# Side-chain changes in a nanobody against a Chryseobacterium FAD-binding oxidoreductase

The target, an FAD-binding oxidoreductase from Chryseobacterium (possibly one domain of it): MNSFYKLKTVKVQKDTSDAVNVAVEIPEELKDKFRFKQGQYLNFRMMIDGNEERRSYSICNAPSEKSNTLEVLVKLLEGGKVSGYFNEHLHMDEILEVMPPMGGLTHLITRQT

The starting nanobody, numbered sequentially along the chain like the target: QVKLEESGGGLVQAGRSLRLSCAASEHLSSLYRMGWFRQAPGKERESVAVIFIDDGFTSYADSVKGRFTISRDNAKKTLYLQMNSLKPEDTAVYYCAAHSKTGYGWSSWGQGTQVTVSS

Backbone model:
Amino acid sequence: MNSFYKLKTVKVQKDTSDAVNVAVEIPEELKDKFRFKQGQYLNFRMMIDGNEERRSYSICNAPSEKSNTLEVLVKLLEGGKVSGYFNEHLHMDEILEVMPPMGGLTHLITRQT
Amino acid sequence: QVKLEESGGGLVQAGRSLRLSCAASEHLSSLYRMGWFRQAPGKERESVAVIFIDDGFTSYADSVKGRFTISRDNAKKTLYLQMNSLKPEDTAVYYCAAHSKTGYGWSSWGQGTQVTVSS
Repeated sequence: MNSFYKLKTVKVQKDTSDAVNVAVEIPEELKDKFRFKQGQYLNFRMMIDGNEERRSYSICNAPSEKSNTLEVLVKLLEGGKVSGYFNEHLHMDEILEVMPPMGGLTHLITRQT
Repeated sequence: QVKLEESGGGLVQAGRSLRLSCAASEHLSSLYRMGWFRQAPGKERESVAVIFIDDGFTSYADSVKGRFTISRDNAKKTLYLQMNSLKPEDTAVYYCAAHSKTGYGWSSWGQGTQVTVSS
């Protein structure tokens, strides 16, 4: 049912000493699958130390029909395998495995401002 | 830890072709993905081409798409980069790299092979 798609990294930009802004490019054929609403998150998977690791990060760019990218902010967690990779090792043009956006009204309700 | 050894670099005229090889010390099925990277003088190292071992998915930098082809031969434990229609801008040290299924990211690198494209 849920599938991971291989998407190209098109931004790796340090936001702070302990966070990185990462964007993936959405090819035209996947735009409908990757359409998102504010408050949704992306699931990533990576192979690390013989294990499949999965992590979710909130989408931080505004929804737009003109944009062909999705952006997440990844904070470096002490000892974090995936956050460590994103902050310290991820390259431009690297392929990441990404599931289409998830979450929605339930997440907005539970996030309480 | 997989060991990687590149070969096939050299001096070549623009418009000609080269084929790079990368011999791996392990069967490629132990790897999640492999790739070719390059670094020109005064520039940062950049990804050129990547192949995911289990499903054969490939990706290329825009600057080489349509000219370069990544492939592998599992029996020979070898990764290839066929470089056609070479341009002076392709001049760089080319590195083979691997992300082992048991490793952390792109942790295995060859020593590099020089490719020089003259006009």

All structures and binding changes described here are a model's predictions, not experimental observations.

## Design 1: Tyr32→Ser

With Tyr32→Ser in the binder's CDR1, predicted affinity is about the same as for the starting design, which remains the running best. Tyrosine lies against target Met47 and hydrogen-bonds to target Glu97, while the short serine makes no lasting contact. Binder Arg33 and His99 also lose polar contacts. A new backbone hydrogen bond between binder Thr102 and target Gly50 may partly compensate.

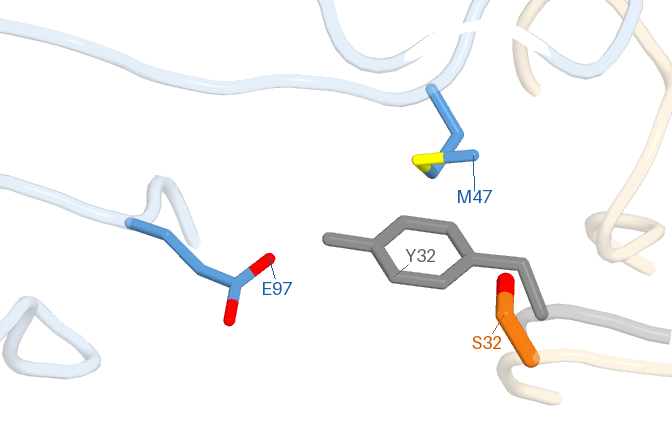
Tyr32→Ser beside target Met47 and Glu97, with the old side chain gray, the new one orange and target residues blue. Dashes in these pictures mark polar contacts in a single prediction; the text counts only contacts that most of the models share.

## Design 2: Thr102→Ala and Tyr104→Gly

Together, Thr102→Ala and Tyr104→Gly in CDR3 are predicted to impair binding and are dropped. Binder position 102 only grazes the target with either residue. Tyr104, however, rests against target Ile48, Lys81, Tyr85 and His89 and hydrogen-bonds to the backbone of the helix there. Glycine gives up nearly all of this, making it the likelier cause, although the changes are not separated.

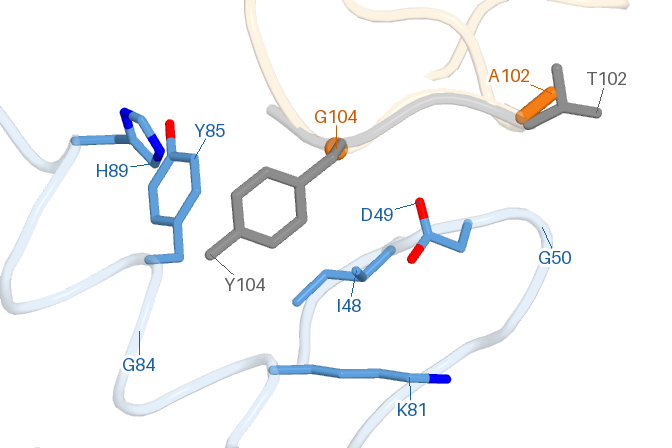
Thr102→Ala and Tyr104→Gly near target Ile48, Asp49, Lys81, Tyr85 and His89.

## Design 3: Asp55→Phe and Ser59→Arg

The CDR2 pair Asp55→Phe and Ser59→Arg is strongly disfavored by the calculation. The model cannot place this binder reliably, so only the old contacts offer clues. Phenylalanine cannot keep Asp55's salt bridge with target Lys6. Arginine brings bulk and positive charge to where serine fits against target Ile95, near target Lys8. Either could be responsible.

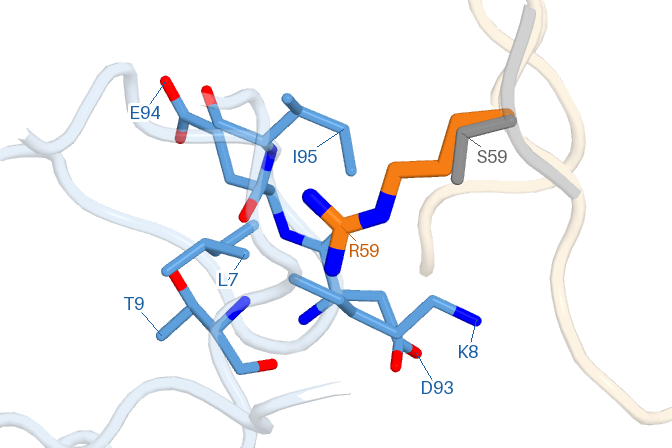
Ser59→Arg, laid onto the earlier design's pose, with target Lys8, Asp93 and Ile95.

## Design 4: Phe57→Pro and Gly105→Leu

Combining Phe57→Pro in CDR2 with Gly105→Leu in CDR3 makes predicted affinity much lower, and no dependable complex emerges. Binder Phe57 covers target Lys6 and Ile95, while Gly105 just brushes target Tyr85. Proline may distort the binder's backbone, or leucine may crowd a turn that needs glycine's flexibility.

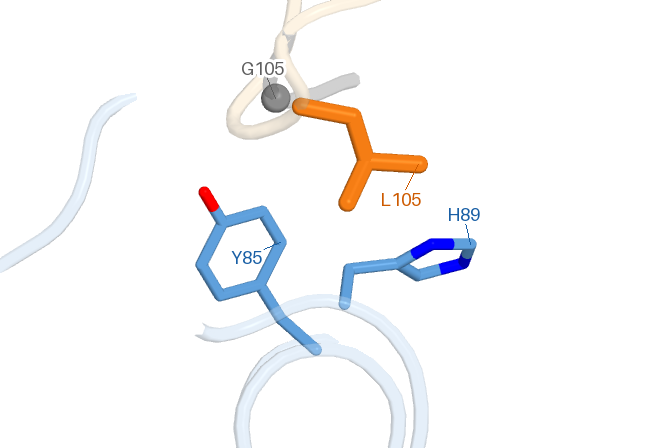
Gly105→Leu, laid onto the earlier design's pose, with target Tyr85 and His89.

## Design 5: Tyr32→Val

Tyr32→Val leaves predicted binding essentially unchanged, so the starting design stays. Valine keeps the nonpolar contact with target Met47 but has no hydroxyl to offer target Glu97. Taken with the serine result, this suggests that neither the ring nor its hydrogen bond is essential at binder position 32.

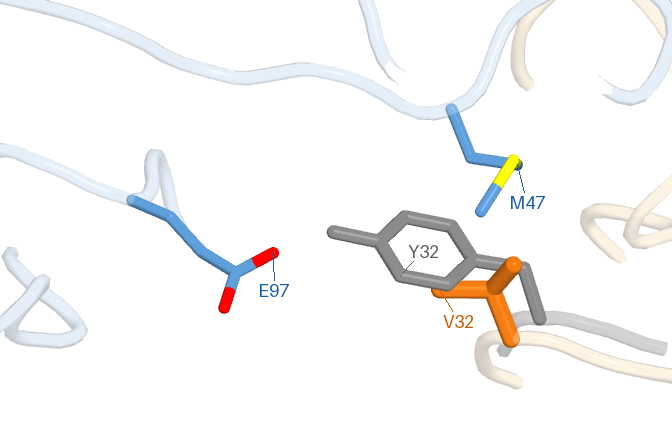
Tyr32→Val with target Met47 and Glu97.

## Design 6: Arg33→Gln and Gly103→Arg

With Arg33→Gln in CDR1 and Gly103→Arg in CDR3, the nanobody is predicted to bind much better, and it becomes the running best. Glutamine gives up arginine's salt bridge with target Glu94 and hydrogen bond to target Tyr85. It keeps the hydrogen bond to the backbone of target Ile95 and now also nestles against that residue. Binder Arg103 loses glycine's backbone hydrogen bond with target Asp49.

Elsewhere, binder Tyr32 reaches target Met46, and framework Ser47 gains hydrogen bonds to target Asp93 and the Met92 backbone. Perhaps the smaller, neutral glutamine lets the surfaces settle closer, but this design alone cannot assign the credit.

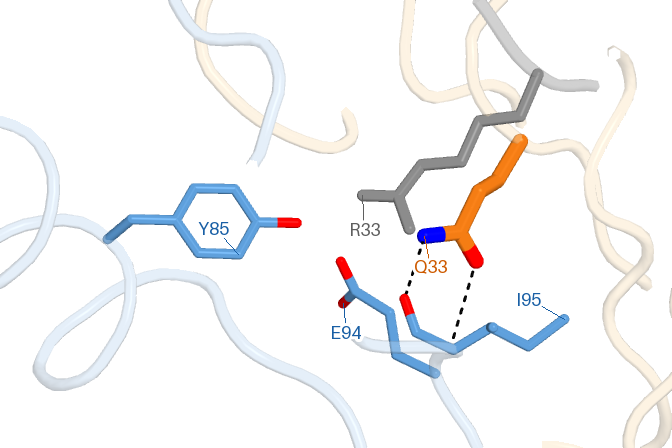
Arg33→Gln with target Tyr85, Glu94 and Ile95.

## Design 7: Tyr32→Pro

Tyr32→Pro is far inferior to the running best by the score, and its placement on the target is uncertain. Tyrosine's contacts with target Met46, Met47 and Glu97 are at stake, yet serine and valine were tolerated here in the starting design. The likelier problem is proline itself, which restricts the backbone and could reshape CDR1.

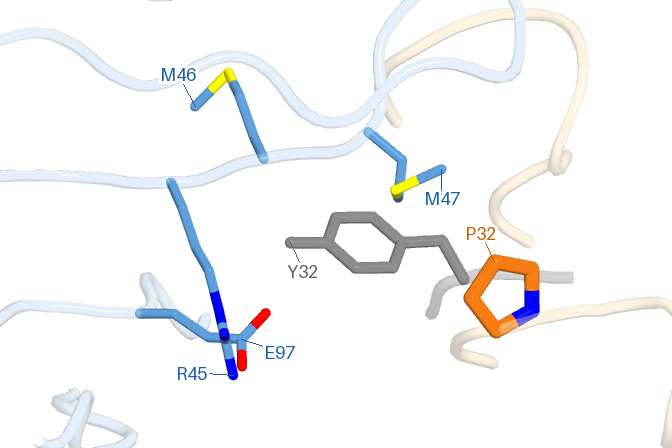
Tyr32→Pro with target Met46, Met47 and Glu97.

## Design 8: Ser59→Pro

Predicted affinity is much lower with Ser59→Pro, for which the model finds no trustworthy binding mode. In the running best, this CDR2 serine hydrogen-bonds to the backbone of target Asp93 and sits against target Ile95. Proline has neither a hydroxyl nor a backbone NH, so it probably loses that bond and may disturb the binder's strand.

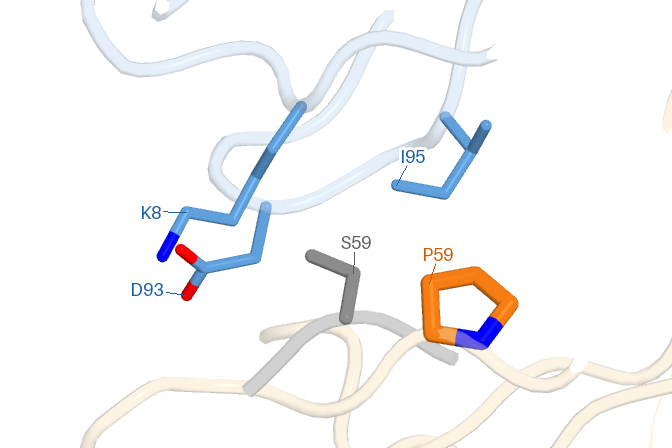
Ser59→Pro with target Lys8, Asp93 and Ile95.

## Design 9: Phe52→Arg and Ser59→Tyr

The calculation heavily disfavors Phe52→Arg with Ser59→Tyr, both in CDR2, and cannot settle on a complex. Binder Phe52 spreads its ring over target Lys6, Ile95 and Glu97. Arginine would trade that nonpolar face for a positive charge beside the lysine, while tyrosine may be too large for serine's place against Ile95. Their effects cannot be told apart.

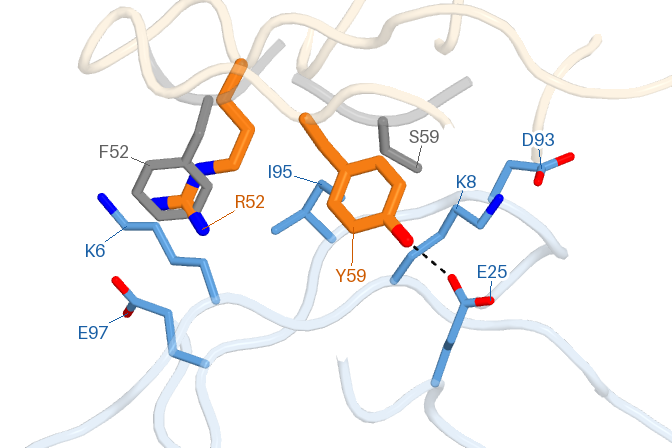
Phe52→Arg and Ser59→Tyr with target Lys6, Lys8, Asp93, Ile95 and Glu97.

## Design 10: Ser59→Lys

On its own, Ser59→Lys is predicted to impair binding severely, again without a reliable structure. Lysine might seem a good partner for target Asp93, but serine's bond is to that residue's backbone, and target Lys8 is nearby. Arginine, proline, tyrosine and lysine at binder position 59 have all appeared in much poorer designs, suggesting a tight site suited to a small hydrogen-bonding residue.

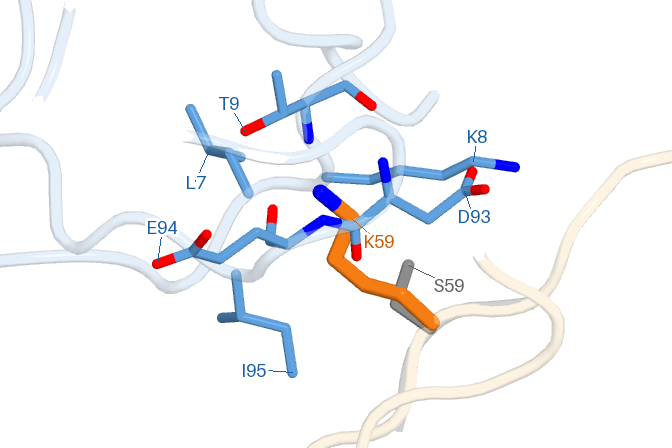
Ser59→Lys, laid onto the earlier design's pose, with target Lys8, Asp93 and Ile95.

## Design 11: Tyr104→Thr

The binder carrying Tyr104→Thr is predicted to bind far worse. Threonine keeps the backbone hydrogen bond to target Asp49 and adds a side-chain bond there, but no longer covers target Ile48, Tyr85 and His89 or bonds to the helix backbone. Binder Tyr32 also loses target Met46, and binder Trp106 loses its hydrogen bond to target Tyr85. A hydroxyl alone apparently cannot replace the ring's reach and surface.

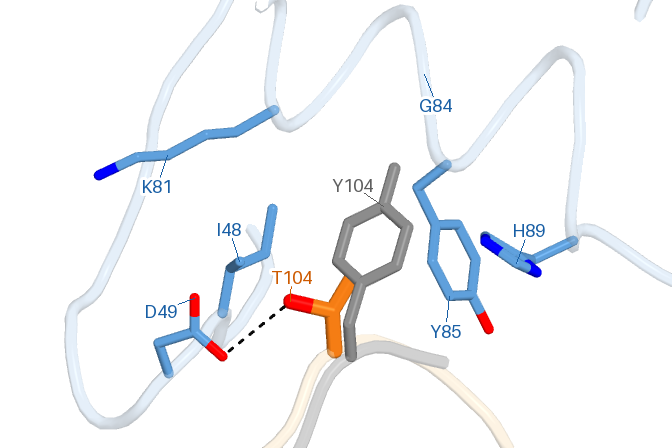
Tyr104→Thr with target Ile48, Asp49, Lys81, Tyr85 and His89.

## Design 12: Ile53→Met and His99→Arg

Ile53→Met in CDR2 plus His99→Arg in CDR3 gives much lower predicted affinity and no credible placement. Binder Ile53 has no persistent target contact, so any effect there is probably on the loop's shape. His99 hydrogen-bonds to the backbone of target Met47 and to target Tyr85, against which it also rests. These contacts do not reveal which change does the damage.

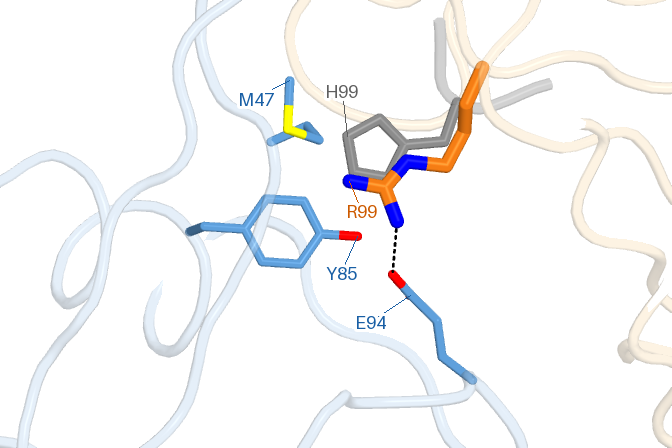
His99→Arg with target Met47, Tyr85 and Glu94.

## Design 13: Phe57→Thr and His99→Arg

Phe57→Thr with His99→Arg is superior by the score and becomes the running best. Binder Arg99 preserves histidine's contacts with target Met47 and Tyr85, and its longer, charged side chain adds a salt bridge with target Glu94, the former partner of binder Arg33. Thr57 still touches target Lys6 but lets go of Ile95.

The salt bridge is a plausible source of the gain, though neither change is tested alone. Since arginine is accommodated here, suspicion in design 12 shifts toward Ile53→Met.

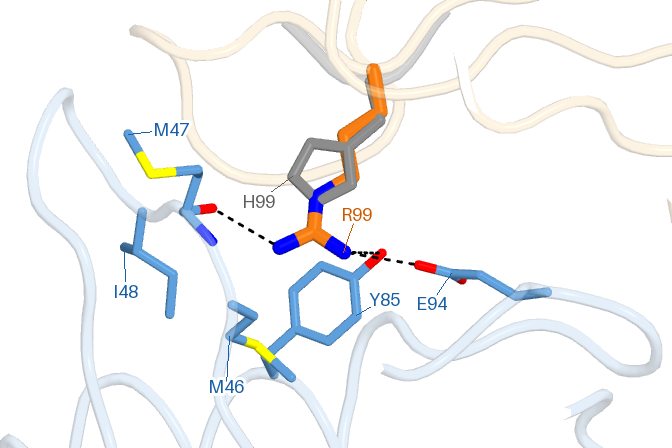
His99→Arg with target Met47, Ile48, Tyr85 and Glu94.

## Design 14: Asp54→Gln

Asp54→Gln in CDR2 is predicted to impair binding greatly. In the running best, the aspartate forms a salt bridge with target Lys6 while lying close to the like-charged target Glu97. Neutral glutamine removes that possible repulsion but makes no stable target contact. The attraction to Lys6 seems to outweigh the cost of the neighboring acid.

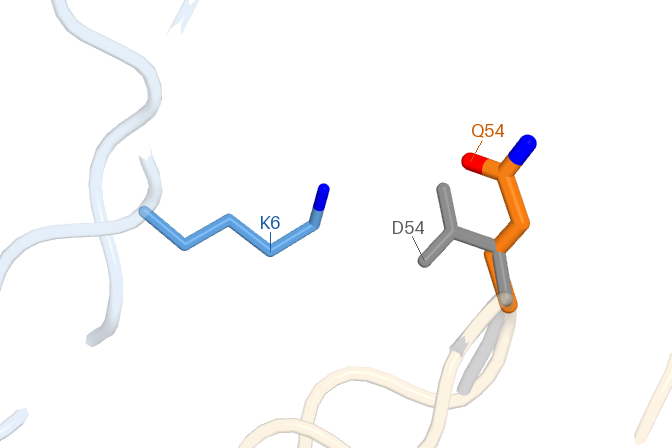
Asp54→Gln with target Lys6.

## Design 15: Ile51→Leu and Trp106→Gln

A design with Ile51→Leu in CDR2 and Trp106→Gln in CDR3 is strongly disfavored by the calculation, which leaves its docking unresolved. Binder Ile51 only skims target Ile95, whereas Trp106 lies against target His91 and Glu94 and hydrogen-bonds to Tyr85 and Glu94. Glutamine can form hydrogen bonds but lacks the broad ring, making it the more obvious suspect. Leucine could also disturb the binder's fold.

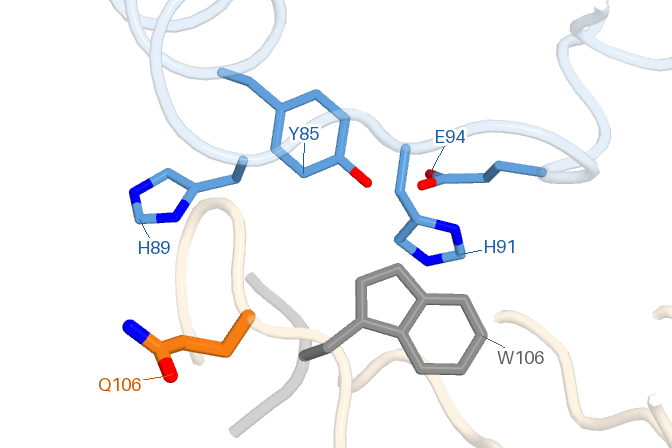
Trp106→Gln with target Tyr85, His89, His91 and Glu94.

## Design 16: Arg99→Pro and Tyr104→Phe

With Arg99→Pro and Tyr104→Phe, both in CDR3, the binder is predicted to bind much worse. Proline keeps none of arginine's contacts with target Met47, Tyr85 and Glu94. Phenylalanine, lacking the hydroxyl, loses the bonds to the helix backbone and now lies against target Met46 and Tyr85. Binder Tyr32 and Lys101 lose contacts too. The interface appears to rearrange, so the cost of the hydroxyl alone is unknown.

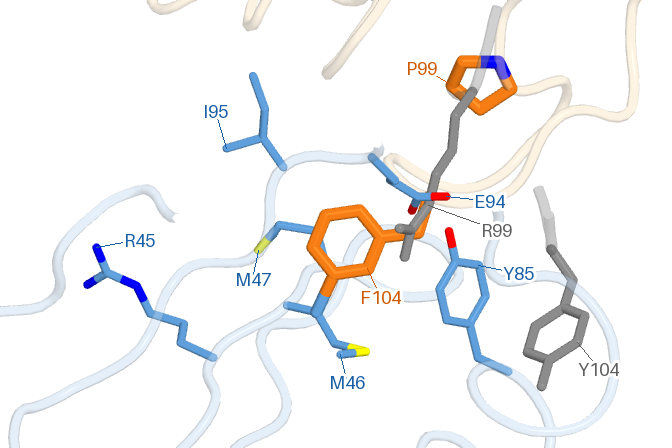
Arg99→Pro and Tyr104→Phe, with the old binder laid onto the new pose, near target Met46, Met47, Tyr85 and Glu94.

## Design 17: Arg103→Gly

Arg103→Gly, a return to the starting residue, is predicted to improve binding and gives a new running best. Arginine makes only glancing contact with target Asp49, despite their opposite charges. Glycine restores its backbone hydrogen bond with Asp49, while the one from binder Tyr104 is lost. Its flexibility probably suits this turn. The result also points to Arg33→Gln as the useful change in design 6, although the background now differs.

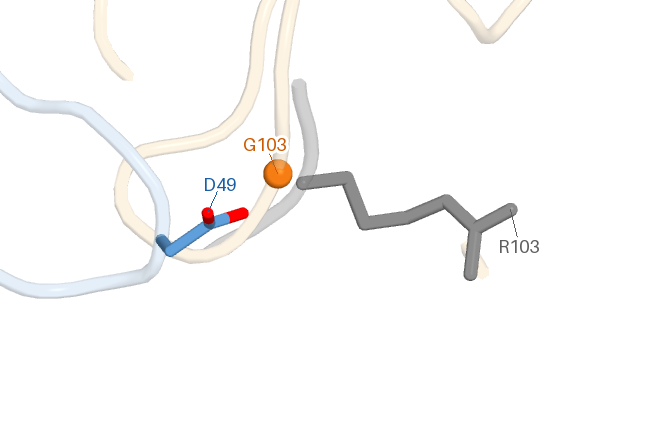
Arg103→Gly with target Asp49.

## Design 18: Asp54→Tyr and Asp55→Glu

Predicted affinity is far lower with Asp54→Tyr and Asp55→Glu, and the model offers no firm placement. Both CDR2 aspartates form salt bridges with target Lys6. Tyrosine removes a charge, as glutamine did in design 14, which may be explanation enough. Glutamate keeps its charge but is longer, and its own effect is unknown.

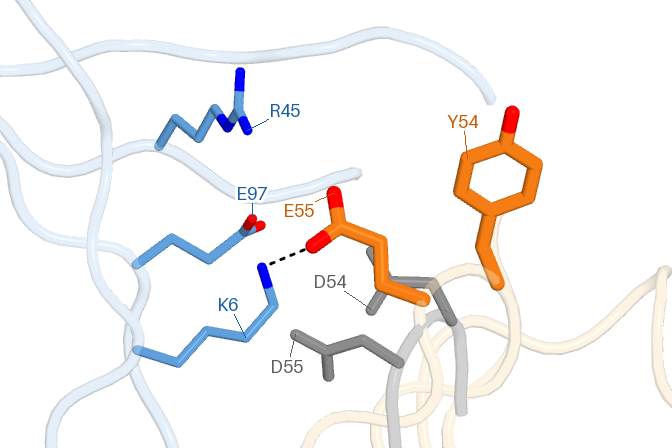
Asp54→Tyr and Asp55→Glu with target Lys6, Arg45 and Glu97.

## The overall best design

Design 17 is the overall best, carrying Arg33→Gln, Phe57→Thr and His99→Arg. It is predicted to bind much better than the starting nanobody, with a confidently modelled interface.

Its sequence: QVKLEESGGGLVQAGRSLRLSCAASEHLSSLYQMGWFRQAPGKERESVAVIFIDDGTTSYADSVKGRFTISRDNAKKTLYLQMNSLKPEDTAVYYCAARSKTGYGWSSWGQGTQVTVSS

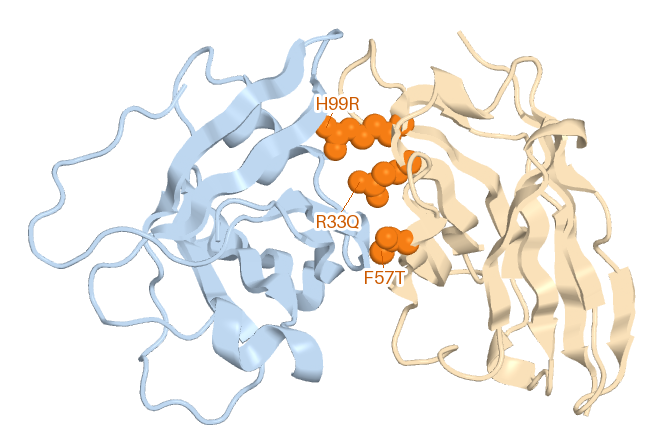
The whole final complex, with the target pale blue, the binder pale orange and side chains that differ from the start as orange spheres.

## What this target wants from a binder

Around the target's Tyr85 helix, the predictions favor large aromatic side chains that can also hydrogen-bond. Binder Tyr104 has the clearest support, and Trp106 probably serves a similar role beside target His91 and Glu94. They also favor arginine at binder position 99, reaching target Glu94, and glycine at 103, pairing backbones with target Asp49.

Along the target strand bearing Ile95, the favored binder residues are a neutral glutamine at 33 and a small serine at 59, with Phe52 retained as nonpolar cover. Target Lys6 calls for negative charge, most clearly from binder Asp54, with Asp55 alongside. Binder position 32 accepts smaller residues, and position 57 can do without its ring.

The calculations argue against proline at binder positions 32 and 59, larger residues at 59, shrinking Tyr104 and removing the charge at 54. Proline at 57 or 99 and changes at 51 or 53 are also suspect, though each appears only alongside another change.